The surface this nanobody covers on its target, a DUF6894 domain-containing protein from Rhizobium, consists of two helical stretches and the loops that follow them.

Target sequence: MVMTRFYFHIRHGDQVERDLEGIEFPSVQAAEQEALKAAREMVAELVMQGQRIQDKIFEIDDEDGNRVLAVPFLSTVID

Starting nanobody: QVQLVESGGGLVQAGGSLRLSCAASGSISSIIAMGWYRQAPGKERELVAAILIGVGFLYYADSVKGRFTISRDNAKNTVYLQMNSLKPEDTAVYYCAAYDLETQYLYWGQGTQVTVSS

Co-folded model of the target and the binder:
């Protein structure tokens, strides 16, 4: 099984919190499932602290620096 | 403009169960999450459980996983916390909270006391 490393950067409006370590997954689809789960967990925590989520996005890059996924936190609570 | 009314607290023996209710009323169309906090004397308030209403995602603190269940009655705008296998460490005031996406404000109930005796 070939594993690829993905970097889960978090955009906060104009600033980006970079993931310097990354996480290995066997596919982009596996990384997407983890990103959705993580975003929903973070959204639950943020909103229950009264914090804004409208400016937050997971920006997920592969090890070559290509953007392979973007998951806006707002998309986890809006149909 | 959102009112939250908790009920169901009380005194219970260790190993017992309680069910808390939180009824939401007022301008609730933009409420996207509801949940429960608890605070024991001398301790920081902690998030116990939450539900993201639109998608039905459930969040639990590690300390209550497997023992507590959050649920919602969509028709009544009421959130429940079923607490099983209660321990003295669960003793706290439990607060309902709801987040309004439009105002970006977190609304709080007045709290209900849960006391678990050994």
């Amino acid at each position: 099984m070939v594993m690829t490393r993905f970097y889960f950067h978090i955009r906060h409006g104009d600033q980006v919190e970079r993931d310097l370590e990354g996480i290995e997954f066997p596919s982009v689809q596996a990384a997407e499932q983890e990103a959705l789960k993580a975003a929903r967990e973070m959204v639950a925590e943020l909103v229950m602290q009264g914090q804004r989520i409208q400016d937050k996005i997971f920006e997920i890059d592969d090890e070559d620096g290509n953007r392979v996924l973007a998951v806006p936190f707002l998309s986890t609570v809006i149909d | 403009q959102v009112q939250l009314v908790e009920s169901g607290g009380g005194l219970v023996q260790a190993g017992g169960s309680l069910r808390l209710s939180c009824a939401a009323s007022g301008s609730i169309s933009s409420i996207i999450a509801m949940g429960w906090y608890r605070q024991a004397p001398g301790k920081e308030r902690e998030l116990v459980a939450a539900i993201l209403i639109g998608v039905g995602f459930l969040y639990y603190a590690d300390s209550v996983k497997g023992r507590f269940t959050i649920s919602r009655d969509n028709a009544k705008n009421t959130v429940y916390l079923q607490m099983n296998s209660l321990k003295p460490e669960d003793t706290a005031v439990y607060y309902c909270a709801a987040y309004d996406l439009e105002t970006q404000y977190l609304y709080w109930g007045q709290g209900t006391q849960v006391t678990v005796s050994s």

Numbering runs sequentially along each chain, without antibody conventions. The target's first helical stretch spans Arg40 to Gln49 and leads into a loop from Gly50 to Gln54; the second spans Leu74 to Val77. The binder's CDR2 lies across both, its framework meets Met48, and its CDR3 reaches the loop. Every structure and effect described here comes from computational prediction, not measurement. Each round makes substitutions in the template, the best design so far, and is compared with it.

Round 1 makes Y99L in CDR3, and predicted binding comes out much weaker. The binder's Tyr99 rests against target Val47 and Gly50 and hydrogen-bonds to the backbone of Gln51. With leucine, the complex cannot be placed reliably. Hydrophobicity alone seems insufficient here: leucine lacks both the flat ring and the polar tip.

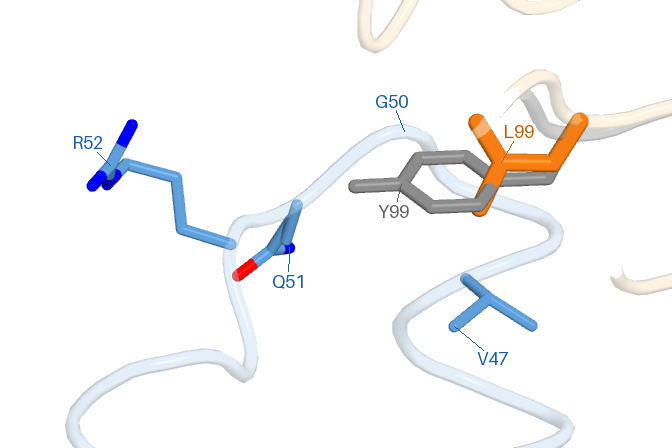
Y99L beside target Val47, Gly50, Gln51 and Arg52, with the old side chain gray, the new one orange and target residues blue. Each close-up shows one of several predicted models, with close polar atoms joined by dashes; the text follows the consensus of the predictions, so the two can differ.

After I32V in CDR1 and F57M in CDR2, in round 2, modelled binding moves downward. The binder's Ile32 touches target Val77, while its Phe57 lies against Arg40 and Glu41. A flexible methionine may cover those long side chains less well than a ring, but the pose is uncertain and the two effects cannot be separated.

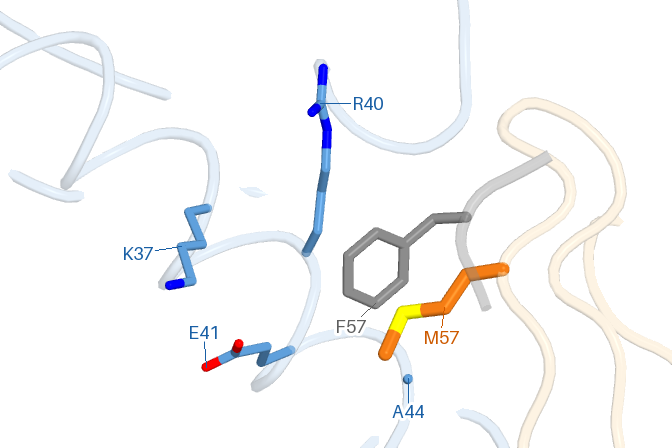
F57M with target Lys37, Arg40, Glu41 and Ala44.

Round 3 pairs L52N in CDR2 with L106A in CDR3, which worsens predicted binding sharply. The binder's Leu52 bridges the helices, touching target Arg40, Val43, Ala44 and Val77, and its Leu106 covers Met48, Gln49 and Gly50. No dependable pose remains. Making one leucine polar and shortening the other plausibly removes too much nonpolar contact, though either could dominate.

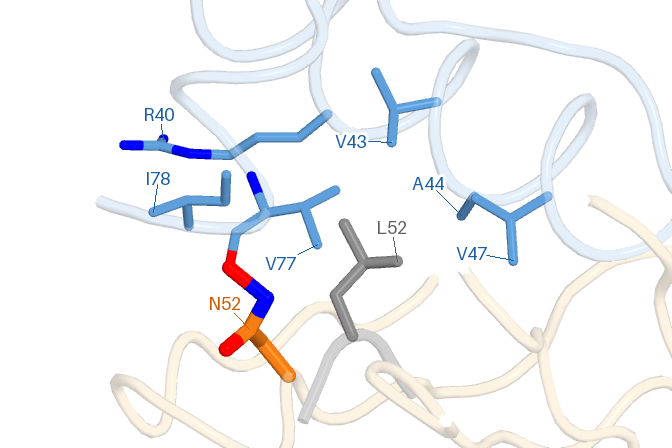
L52N among target Arg40, Val43, Ala44, Val47, Val77 and Ile78.

With Y59G in CDR2, round 4, the computed affinity decreases. The binder's Tyr59 sits over target Ala44 and Glu45 and hydrogen-bonds to the latter; glycine makes no lasting contact. Besides uncovering that patch, glycine may loosen the binder's own backbone.

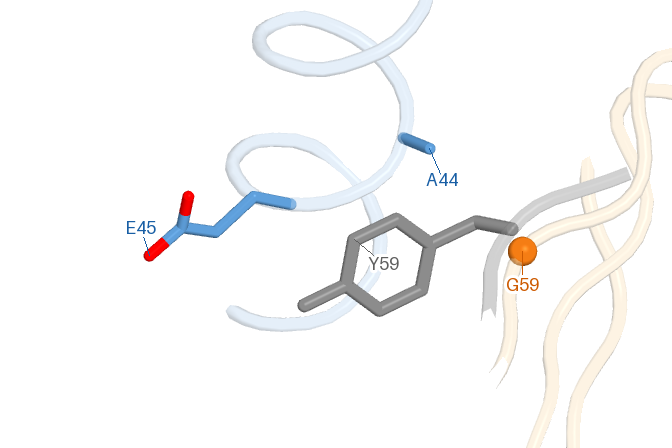
Y59G beside target Ala44 and Glu45.

Round 5 combines G35A in CDR1 with F57V, and the binder is expected to bind far less tightly. Its Gly35 only grazes target Met48, so an added methyl might crowd that residue, while valine offers Arg40 and Glu41 much less surface than phenylalanine. Without a trustworthy pose, both explanations stay tentative.

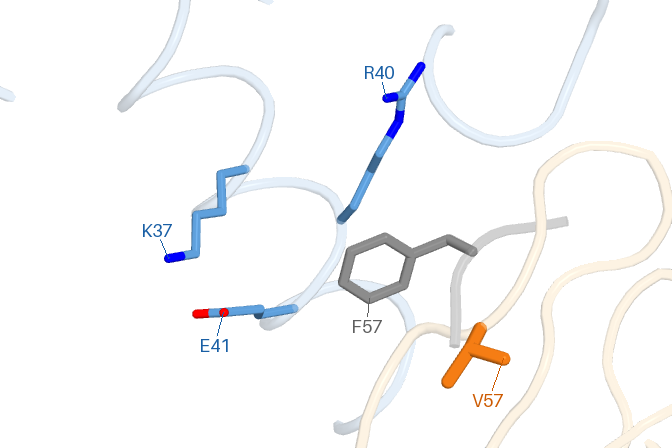
F57V near target Lys37, Arg40 and Glu41, with the variant laid onto the template's pose.

With Y59P in round 6, predicted binding comes out about equal to the template's. Like glycine, proline holds no steady contact with the target. The binder's Leu52 loses Ala44, both Leu52 and Phe57 lose Arg40, and Leu101 gains Ile53. The tyrosine's bond to target Glu45 thus looks dispensable. Proline's rigidity may explain its advantage over glycine, since the contacts hardly do. The template keeps Tyr59.

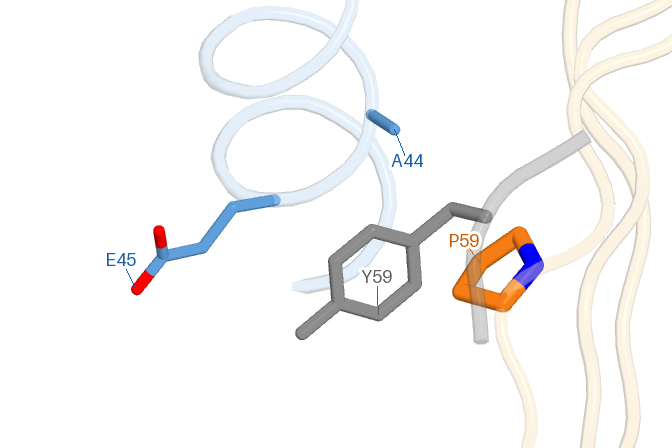
Y59P beside target Ala44 and Glu45.

Round 7 places L52W and V55T in CDR2, and modelled binding moves steeply downward. Tryptophan may be too large for the space that the binder's Leu52 fills between the helices. Threonine adds a hydroxyl where Val55 only brushes target Arg40 and Thr76. The pose is unresolved, so neither can be singled out.

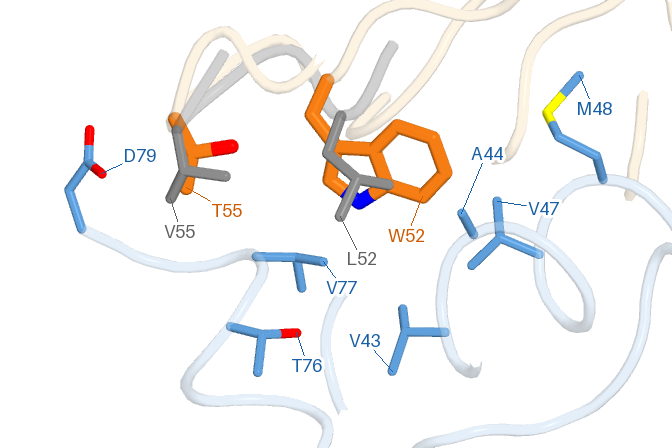
L52W and V55T near target Val43, Ala44, Val47, Met48, Thr76, Val77 and Asp79.

Round 8 brings G35V with A97I in CDR3, which greatly worsens predicted binding. Both small binder residues lie at the fringe of target Met48, which is already held by Tyr37, Leu47, Ala50 and Leu106. Branched side chains could take up the methionine's room, although there is no reliable pose to confirm it.

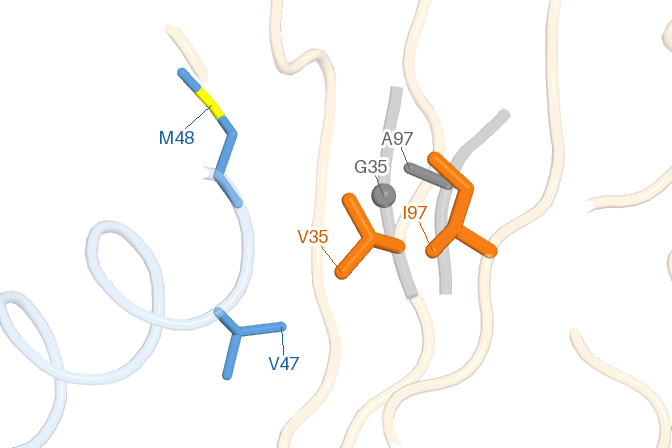
G35V and A97I next to target Val47 and Met48.

The computed affinity of the L106Y variant, round 9, decreases greatly. The binder's leucine fits against target Met48, Gln49 and Gly50, where the helix ends, and with tyrosine the model finds no convincing arrangement. This lone substitution suggests that a long, rigid aromatic fits that corner poorly.

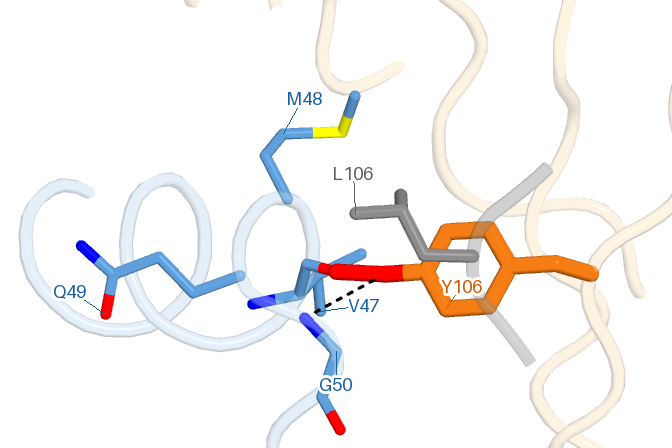
L106Y against target Val47, Met48, Gln49 and Gly50.

With Y99K in round 10, the binder is expected to bind less tightly. Lysine keeps contact with target Val47 and hydrogen-bonds to the backbones of Gly50 and Gln51, but no longer packs against Gly50. Despite new contacts with Glu45 and Thr76, the binder's Leu52 loses Arg40 and Val43, and its Gln104 loses the hydrogen bond to Arg52. Backbone bonds apparently cannot make up for the ring.

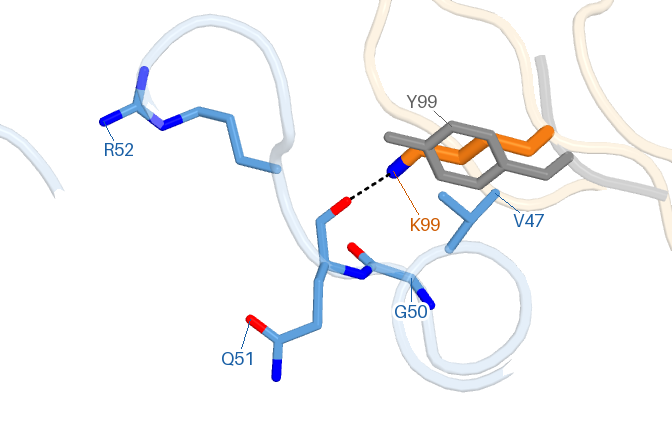
Y99K with target Val47, Gly50, Gln51 and Arg52.

Round 11 tries Y99R, and predicted binding comes out weaker. Arginine lies against target Val47 and Gly50 and bonds to the backbones of Val47 and Gln51. The binder gains contacts with Glu45, Thr76 and Val77, yet its Leu52 and Gln104 suffer the same losses as with lysine. Long, charged side chains seem to seat the binder differently from tyrosine.

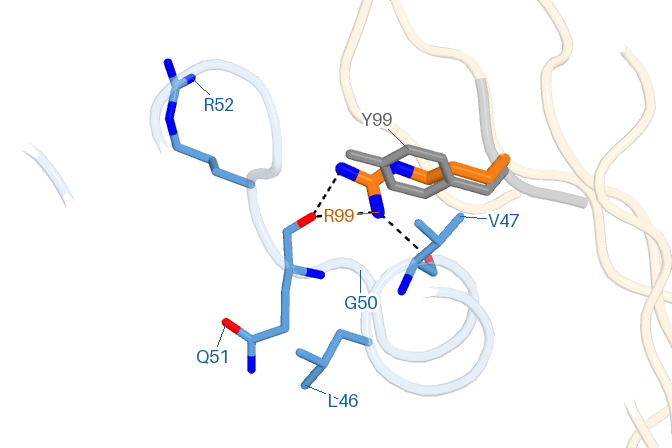
Y99R with target Leu46, Val47, Gly50, Gln51 and Arg52.

After I32V and the CDR3 substitution Q104N, in round 12, modelled binding moves upward. Valine still touches target Val77. Asparagine keeps glutamine's packing and hydrogen bond with Arg52 and adds a bond to Gln54. The binder's Leu101 now meets Ile53 and bonds through its backbone to Gln54, while Val55 reaches Thr76. The shorter amide may let CDR3 settle closer to the loop, though its contribution is not isolated. Both substitutions enter the template.

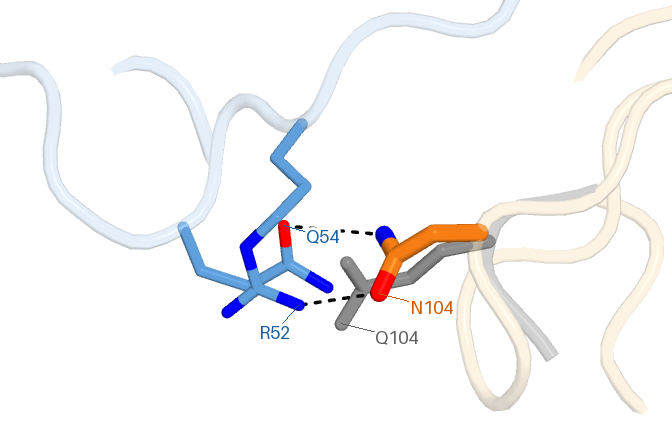
Q104N beside target Arg52 and Gln54.

Round 13 adds G54L in CDR2 and T103I in CDR3, which improves predicted binding. Where the binder's Gly54 scarcely reaches target Asp79, leucine lies against Val77, Ile78 and Asp79. Binder position 103 has no stable contact before or after, and Asn104 gives up its bond to Arg52. The new nonpolar packing is the likelier cause, but an indirect effect of isoleucine remains possible. Both are carried forward.

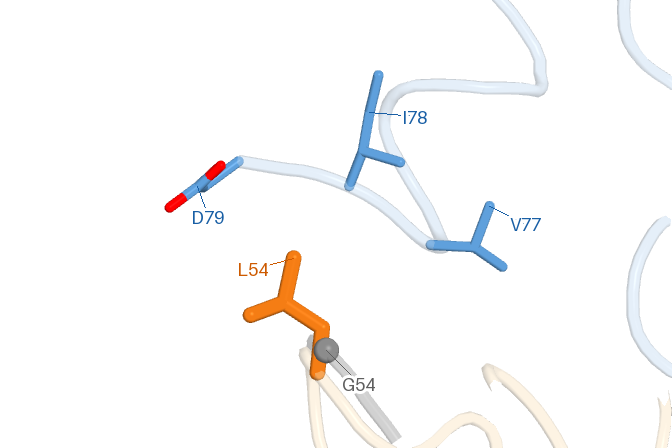
G54L against target Val77, Ile78 and Asp79.

With F57Y and Y99S in round 14, the computed affinity decreases sharply. The binder's Tyr57 retains target Arg40 and Glu41. Ser99 touches Val47 and bonds to its backbone, but loses Gly50 and Gln51. Elsewhere in the binder, Leu52 loses Arg40 and Leu101 loses Leu74, while Tyr59 gains Glu41. Given the earlier results at position 99, serine is the main suspect, though the pairing prevents proof.

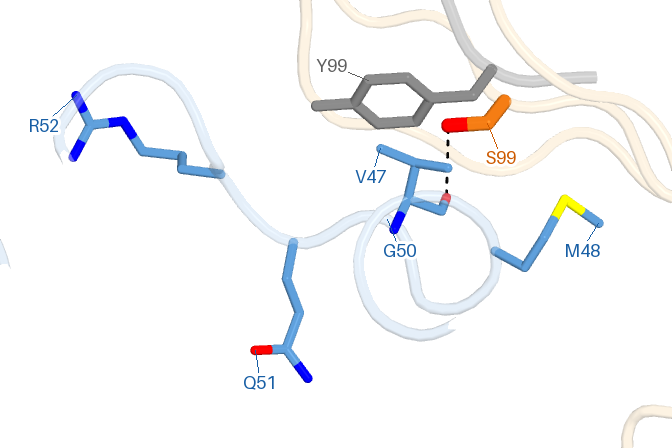
Y99S with target Val47, Met48, Gly50, Gln51 and Arg52.

Round 15 makes Y59L, and the binder is expected to bind more tightly. Leucine keeps contact with target Ala44 and drops Glu45, hydrogen bond included. A compact hydrophobe may suit the alanine's methyl while leaving the glutamate free in water. That would fit proline's neutral result and the cost of having no side chain, although the contacts alone do not explain the gain. Leu59 joins the template.

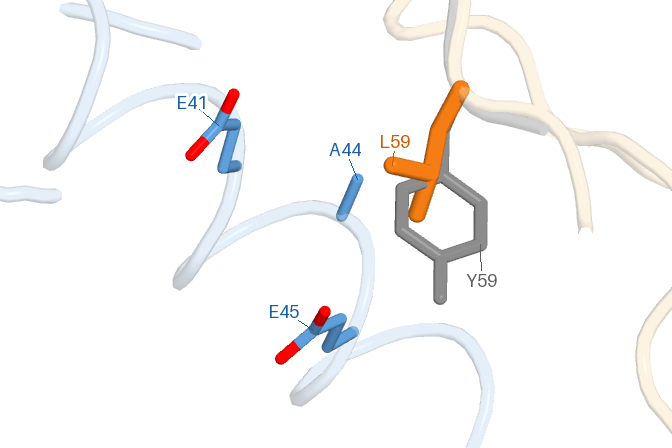
Y59L near target Glu41, Ala44 and Glu45.

With G35W and Y99Q in round 16, predicted binding comes out much weaker. Tryptophan puts great bulk beside target Met48, and glutamine removes the ring that lies on Val47, Gly50 and Gln51. Either could account for the lack of a credible pose, and the template stays as it is.

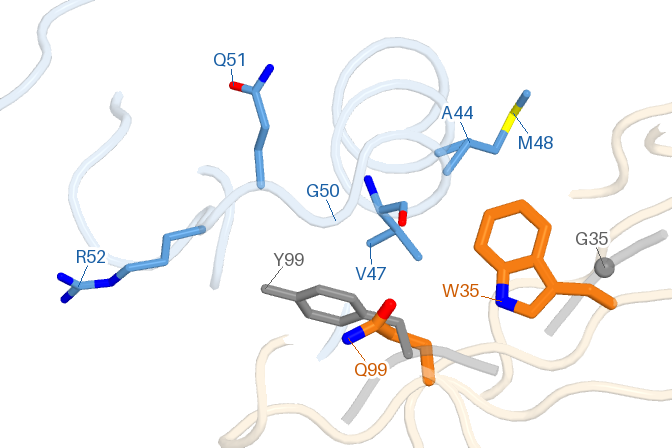
Y99Q and G35W near target Ala44, Val47, Met48, Gly50, Gln51 and Arg52.

The best design overall is that of round 15, carrying I32V, G54L, Y59L, T103I and Q104N. It is predicted to bind far better than the starting nanobody, with a confidently modelled interface.

Final nanobody: QVQLVESGGGLVQAGGSLRLSCAASGSISSIVAMGWYRQAPGKERELVAAILILVGFLLYADSVKGRFTISRDNAKNTVYLQMNSLKPEDTAVYYCAAYDLEINYLYWGQGTQVTVSS

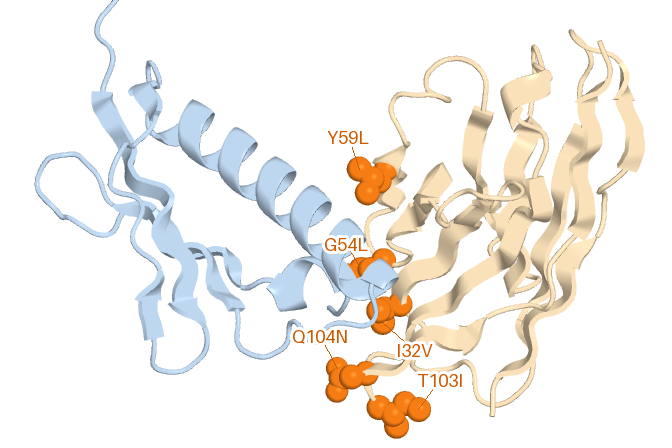
The whole final complex, with the target pale blue, the binder pale orange and side chains that differ from the start as orange spheres.

For this target, the predictions favor a close, largely nonpolar fit around Met48, supplied by the binder's Tyr37, Leu47, Ala50 and Leu106, with Tyr37 also bonding to the methionine's backbone. Binder positions 35 and 97 are best left small, although they were enlarged only alongside other substitutions. Tyr99 has the firmest support, combining a ring against target Val47 and Gly50 with a bond to the Gln51 backbone.

Along the helices, the predictions favor leucine at binder position 59 over target Ala44. On evidence from paired substitutions, they also favor leucine at 52 against Val43 and Ala44, phenylalanine at 57 over Arg40 and Glu41, and leucine at 54 on Val77 and Ile78. At the target's loop, the preferred design has a short amide at 104 bonding to Gln54, with Leu101 against Ile53 and Leu74. They argue against aliphatic or charged replacements for Tyr99, tyrosine at 106, glycine at 59 and, less certainly, polar or bulky residues at 52. An extra hydrogen bond is not enough to justify giving up well-fitted packing.